The target is an alpha fucosidase A-like C-terminal domain-containing protein from rosids: MQLYTSFSAAVAEMLVQSTTKDLYLLPALPRDKWANGCVKGLKARGGVTVNICWQEGDLEEFGLWSMEENSVKRLHYRGTTITAKISTGKVYTFNRRLKCVKTYSL

The starting antibody Fv, with heavy (HC) and light (LC) chains each numbered sequentially: VH: EVQLVESGGGLVKPGGSLKLSCAASGFTSSKRQSSWVRQSPEKRLEWVAEVDEDEDDAYYPDTLTGRFTISRDNAKNTLYLEMTSLRSEDTAMYYCASVAKLTLYWGQGTLVTVSA VL: DIVMTQSPSSLAVSVGEKVTMSCRSSQSKSNFFFDPLFIAWFQQKPGQSPKMLIYWASKRASGVPDRFTGSGSGTDFTLTISSVQAEDLAVYYCKQVSVIPTFGGGTKLEIK

This is the structural model for those sequences.
């Protein structure tokens, strides 16, 4: 497993895609070639930063936070969608089932 | 300009109860992650209670669970700390704090003295 | 609970000198996502409430002068003041931010 701290825009789009309202997790992961991995610092719309890990071609966990005003995002993974409130300066950790398991404040 | 103002501190005997208030102004939202932090006479800082902005869930250190209750009234933009079964060890300056704009804002504190 | 140990407990320096103070946690933060996101530093001047200087180990809060720098990872974190000013007289606290946040015991900075 490799930690990536910078990468091309094309690689970033394989791992996280976003609009102002939606965040798509691992939308184009090449699962047979990148079976395991973690990436830190992926930027998404709305000032959101994402850290994400996958194992055996599947989402393992991810964390996200925003430096902008409070927002509501729909999080998408393999046909599952959940709605999350994202508060400024708060860090949210989610498991592979898109359940928020921990939050951290300042 | 944001402002937090605590009140309700004072002198109370061991075993007594006290309810602190923290009035907030200047924040863009009344729903904010908010907490109480106390500072002992020895200047030690201790987090004592917290409430999330989106849920009514409250969190406490194990040693204070059952004695302290944090709550808030979003319509009045006011945070509360209800303290029961007070002990001399609870003597401290009590600060309220709220997260906004990537910082933690603190009030000026209210003094609670627990003495026979 | 995670214990935060600060050193030194106090120190005195002249204006213009460089100061480094440390904060050590009792547990390693091995979580890939949050090391070093869990550490904040606070300044408390005499008679005042604490004020946040640094969040997420190294990010300066708004209005904090460039002379304040936070760094570190794992269990060891530092706050550095590159050129101390008279108004920096204060006690400095570190805080780990988890489900149960805890503070260090503080470092008192005095100006000679």

All structures and binding effects here are computed and would need experiments to confirm them.

## Trial 1

Would you expect HC E53D/D54Q with LC F32L/D35L to destabilise the complex? Yes, it is predicted to be less stable than the starting design, which remains the current lead.

HC E53 hydrogen-bonds to target S87 and Y92 and forms a salt bridge with K90, while LC F32 packs against target C38, K40 and C53. Shorter side chains may not reach these partners, but the variant has no reliable pose, and no edit can be singled out.

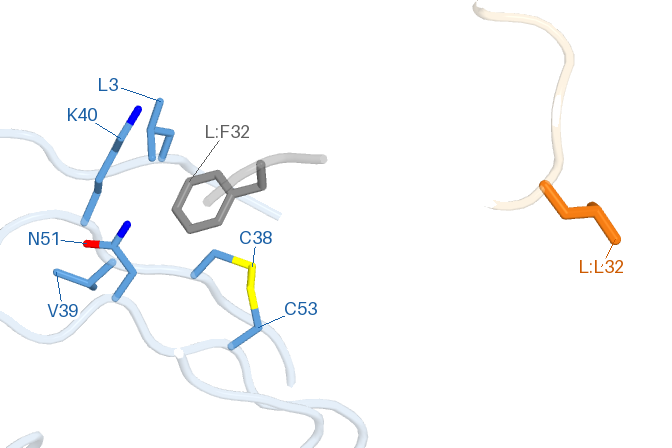
LC F32L, overlaid on the earlier pose near target C38, K40 and C53, with the old side chain gray, the new one orange and the target blue. Throughout, dashed lines are the polar contacts of just the one model drawn; only those that persist from model to model count as bonds in the text.

## Trial 2

By your best estimate, does LC F32Y/F33L/V97T/V99S strengthen, weaken or preserve binding? It strengthens predicted binding greatly and becomes the current lead.

In CDR-L1, Y32 and L33 keep most of the packing on the target's strands and add backbone hydrogen bonds to target K40 and N51, respectively. In CDR-L3, T97 trades valine's packing for a hydrogen bond to the target S105 backbone, while S99 makes no lasting contact. The new bonds plausibly help, though the credit belongs to the set.

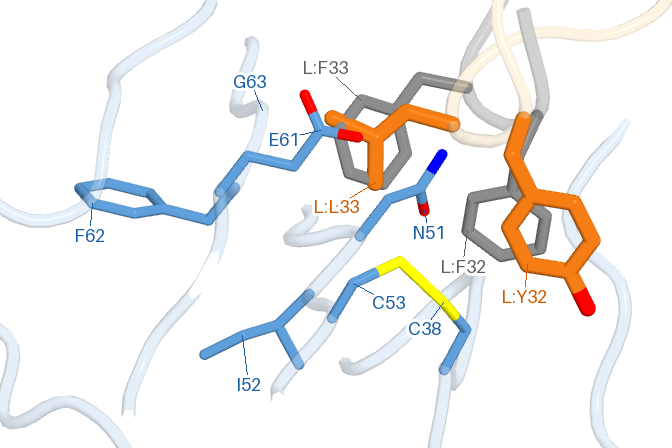
LC F32Y/F33L near target C38, N51, C53, E61 and F62.

## Trial 3

What is the predicted binding outcome of LC Y55V? A reduction.

This framework position still touches target L106 as valine, but LC W56 loses L106 and HC L102 loses target T88. Despite new contacts elsewhere, the larger ring seems to support the surrounding packing better.

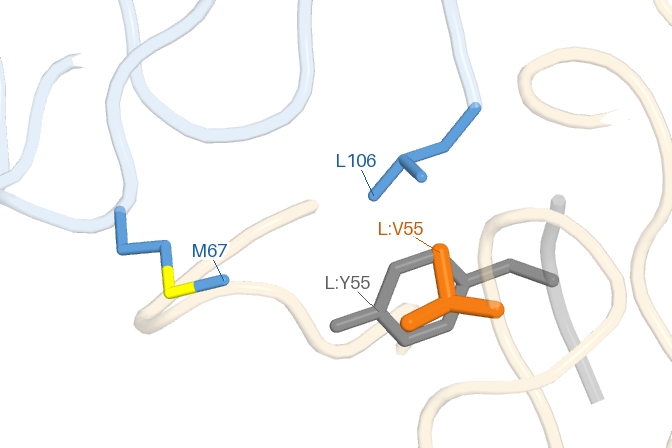
LC Y55V near target M67 and L106.

## Trial 4

Would you expect HC L102F to destabilise the complex? No, the complex is likely stabilised, and this becomes the current lead.

Leucine in CDR-H3 packs against target M67 and T88. Phenylalanine keeps both and adds E68, E69 and G89, suggesting that a broad ring covers these two target loops better.

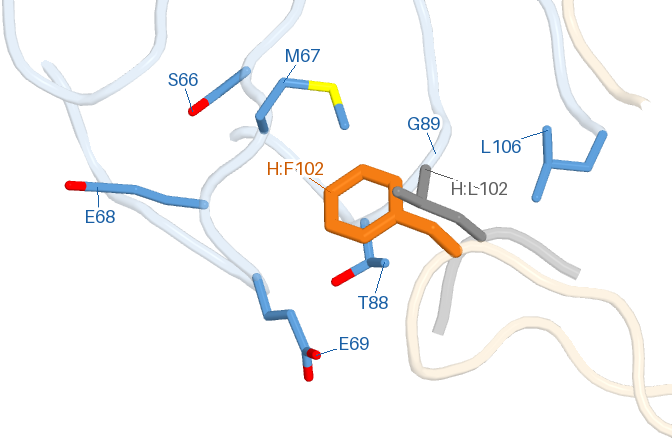
HC L102F among target M67, E68, E69, T88 and G89.

## Trial 5

Does HC E53I/D54P with LC Y32A/K95G strengthen, weaken or preserve binding? It weakens binding sharply, by this estimate.

The edits remove the HC E53 salt bridge to target K90, the LC Y32 ring against target C38 and C53, and the LC K95 side chain that bonds to the target L106 backbone. Proline also constrains CDR-H2. Any of these could matter, and no dependable pose emerges.

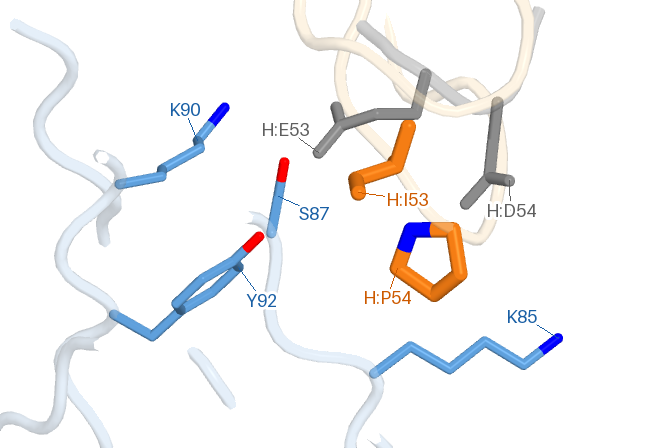
HC E53I/D54P near target K85, S87, K90 and Y92.

## Trial 6

What does HC K101G do to predicted binding? It reduces it.

Lysine only grazes target E69 and T88, and glycine also makes little contact. However, neighbouring HC F102 loses target E68 and E69, so glycine may loosen CDR-H3. Losing a positive charge near these glutamates could contribute too.

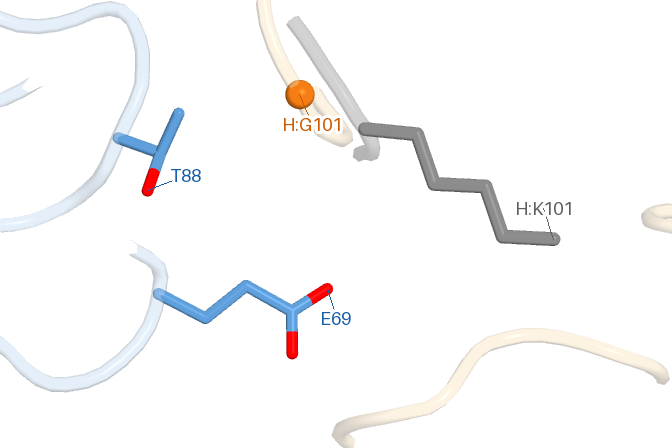
HC K101G near target E69 and T88.

## Trial 7

Would you expect LC S98G to destabilise the complex? No, stability likely stays the same, and the current lead is kept.

Serine and glycine both just brush target K102 and Y104, so the hydroxyl appears to contribute little.

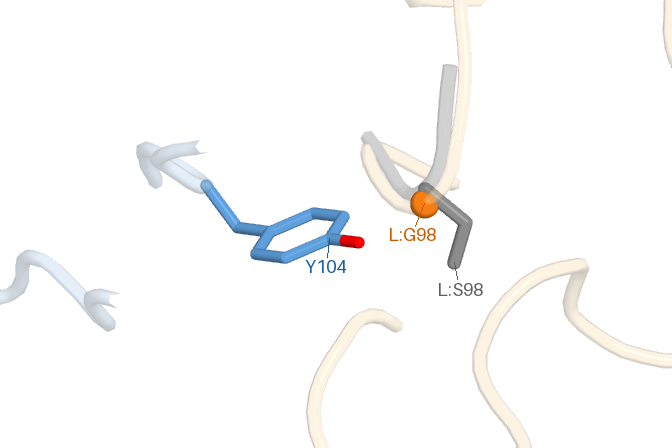
LC S98G near target Y104.

## Trial 8

What is your best estimate of how LC Y55E affects binding? Predicted binding is much weaker.

Tyrosine packs against target L106, whereas the glutamate variant cannot be placed with confidence. A charge probably suits this hydrophobic contact even less than the small valine does.

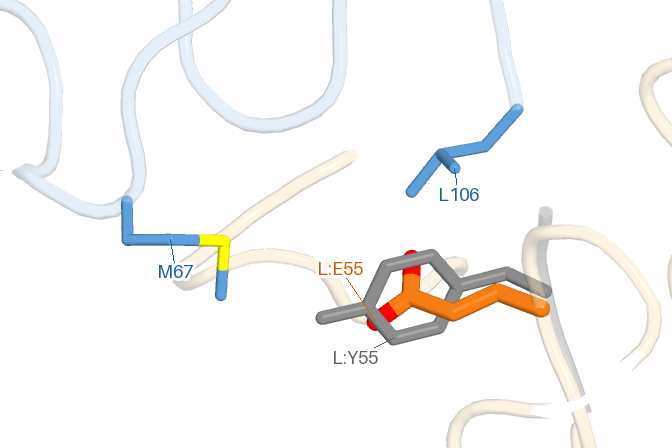
LC Y55E, overlaid on the earlier pose near target M67 and L106.

## Trial 9

What is the predicted outcome of HC E53D with LC L33Y/W56Y/S98I? A large reduction in binding.

LC L33 lies against the target strands around N51 and E61, and LC W56 spans target W65, M67, G89, V91 and L106. The edits enlarge the first, shrink the second and shorten the acid facing target K90. With several changes and no reliable pose, the cause stays open.

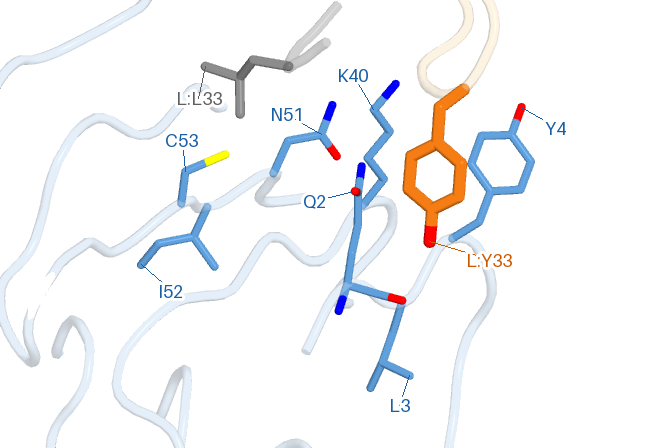
LC L33Y, overlaid on the earlier pose near target K40, N51, I52 and C53.

## Trial 10

Would you expect LC Y32R to destabilise the complex? No, predicted stability is about the same, so Y32 stays.

Arginine keeps the packing on target C38 and C53. It exchanges hydrogen bonds with target K40 and E60 for salt bridges with E60 and E61, apparently an even trade.

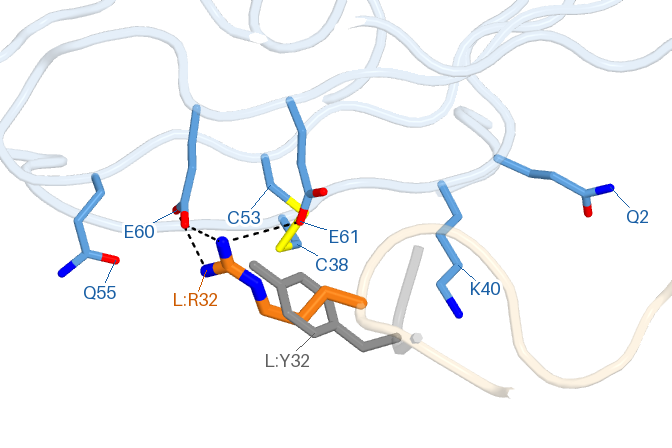
LC Y32R near target C38, K40, C53, E60 and E61.

## Trial 11

Does HC Q33W strengthen, weaken or preserve binding? It weakens it, by this estimate.

Glutamine in CDR-H1 rests against target S105. Tryptophan adds packing on K90 and L106 and a hydrogen bond to the T88 backbone. These richer contacts do not explain the loss.

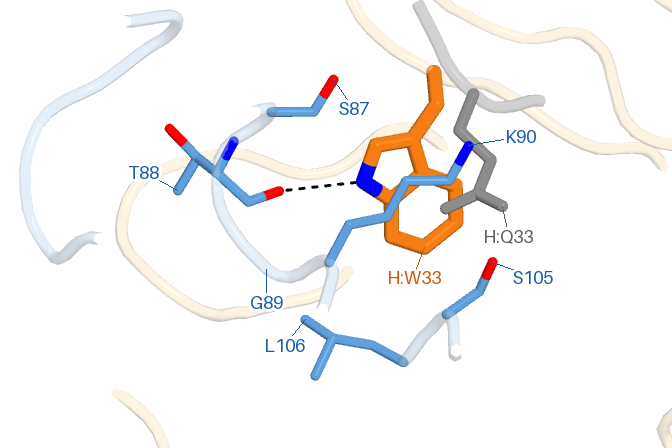
HC Q33W near target T88, K90, S105 and L106.

## Trial 12

What is the computed effect of LC D35M on binding? A large reduction.

Aspartate has no persistent target contact in the current lead, yet the methionine variant has no trustworthy pose. Contacts offer no explanation, though aspartate might shape CDR-L1 or complement nearby target K40.

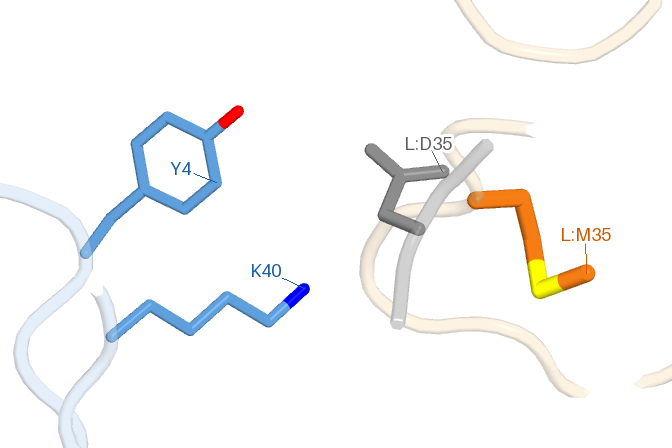
LC D35M, overlaid on the earlier pose near target Y4 and K40.

## Trial 13

Would you expect LC F38Y to destabilise the complex? No, stability is likely unchanged, and F38 is retained.

Phenylalanine packs against target V91 and Y104, while tyrosine only skims Y104, and LC W56 loses target L106. Neighbours may compensate, as LC L37 gains target V91, and LC Y32 and D35 gain contacts with target K40.

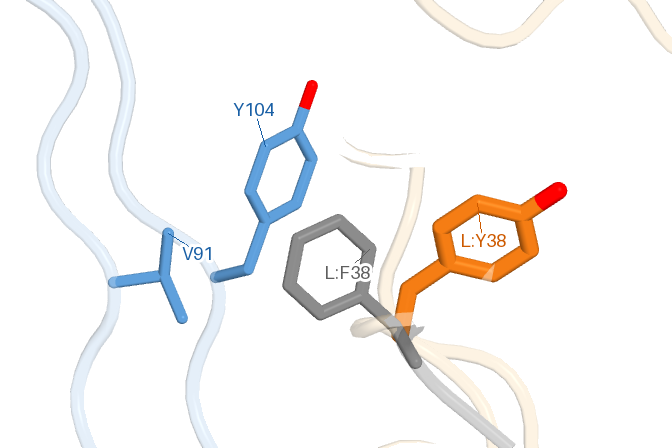
LC F38Y near target V91 and Y104.

## Trial 14

By your best estimate, how does HC T103F affect binding? It weakens predicted binding greatly.

Both residues hardly reach target L106. However, HC F102 loses target E68 and E69 while gaining W65, and LC M52 loses target L106. The added bulk seems to displace useful neighbours.

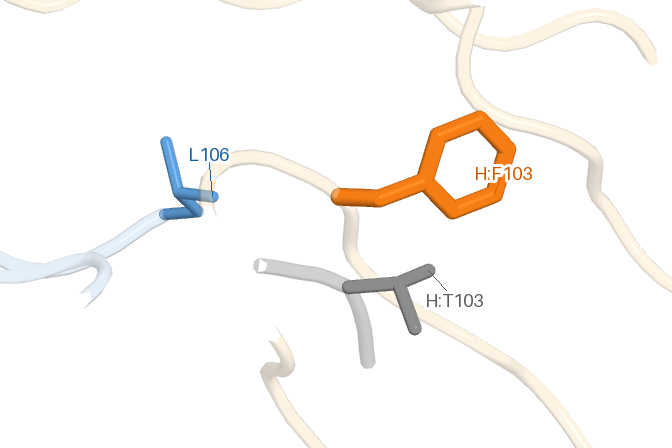
HC T103F near target L106.

## Trial 15

What is the predicted binding outcome of LC F34Y? An improvement, making this the current lead.

Tyrosine keeps phenylalanine's packing on target G63, V91, T93 and Y104, adds N51, E61 and W65, and hydrogen-bonds to E61. LC L33 cedes some packing, while LC D35 gains a backbone hydrogen bond to target K40. The hydroxyl probably suits the polar edge of this hydrophobic patch.

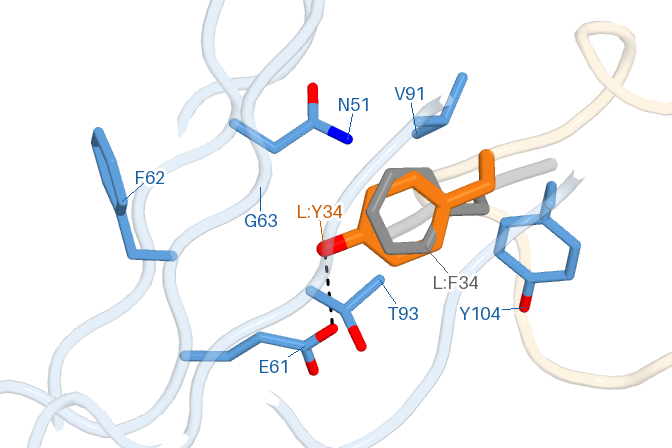
LC F34Y among target N51, E61, G63, V91, T93 and Y104.

## Trial 16

Would you expect LC W56D to destabilise the complex? Yes, it is likely to be severely destabilised.

Tryptophan in CDR-L2 covers target W65, M67, G89 and V91. A small, charged aspartate presumably cannot replace it on this nonpolar surface, and the variant's pose is uncertain.

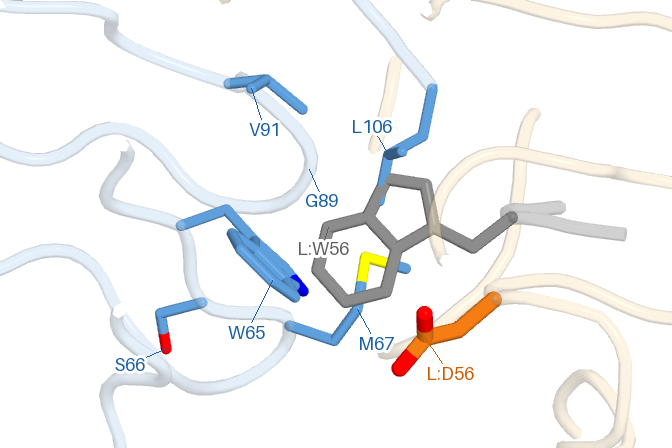
LC W56D near target W65, M67, G89 and V91.

## Trial 17

Does LC K95W strengthen, weaken or preserve binding? It weakens binding greatly, by this estimate.

Lysine hydrogen-bonds to the target L106 backbone. A rigid, bulky tryptophan probably cannot reproduce that bond and may crowd the site, although there is no reliable pose to check.

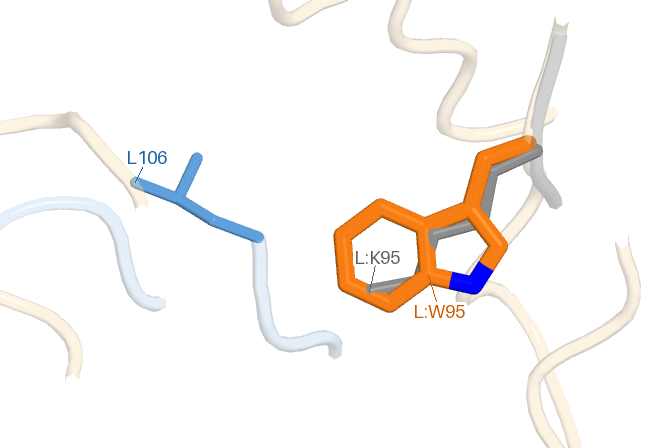
LC K95W, overlaid on the earlier pose near target L106.

## What the target wants

The best design carries HC L102F and LC F32Y/F33L/F34Y/V97T/V99S, and is predicted to bind far better than the start: VH: EVQLVESGGGLVKPGGSLKLSCAASGFTSSKRQSSWVRQSPEKRLEWVAEVDEDEDDAYYPDTLTGRFTISRDNAKNTLYLEMTSLRSEDTAMYYCASVAKFTLYWGQGTLVTVSA VL: DIVMTQSPSSLAVSVGEKVTMSCRSSQSKSNYLYDPLFIAWFQQKPGQSPKMLIYWASKRASGVPDRFTGSGSGTDFTLTISSVQAEDLAVYYCKQTSSIPTFGGGTKLEIK

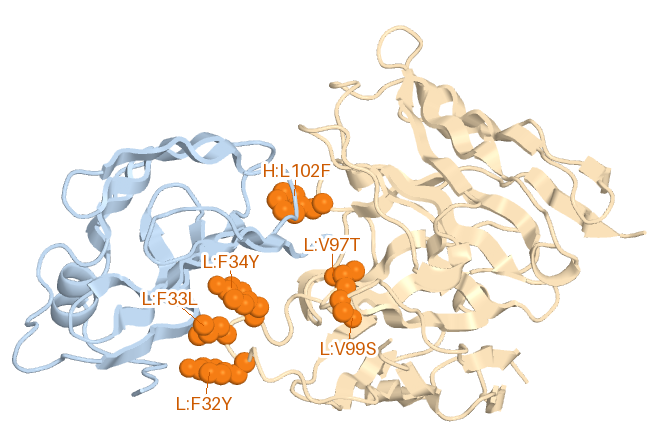
The final complex, with the target pale blue, the binder pale orange and changed side chains as orange spheres.

The predictions favor aromatic side chains at four sites: LC Y34 across the target's strands with a hydrogen bond to E61, LC W56 over target W65 and V91, LC Y55 against target L106, and HC F102 across the target loops around M67 and T88.

They also favor keeping polar anchors, with LC K95 and T97 bonding to the backbone of target L106 and S105, and HC E53 pairing with target K90. LC L33 packs by target N51 and C53. The support for T97, E53 and L33 comes only from combined edits. LC position 32 accepts tyrosine or arginine, 38 accepts phenylalanine or tyrosine, and 98 accepts serine or glycine.

The predictions argue against acids at LC 55 and 56, and against bulky rings at HC 33, HC 103 and LC 95. They also discourage replacing HC K101 with glycine or LC D35 with methionine, even though both touch the target only lightly.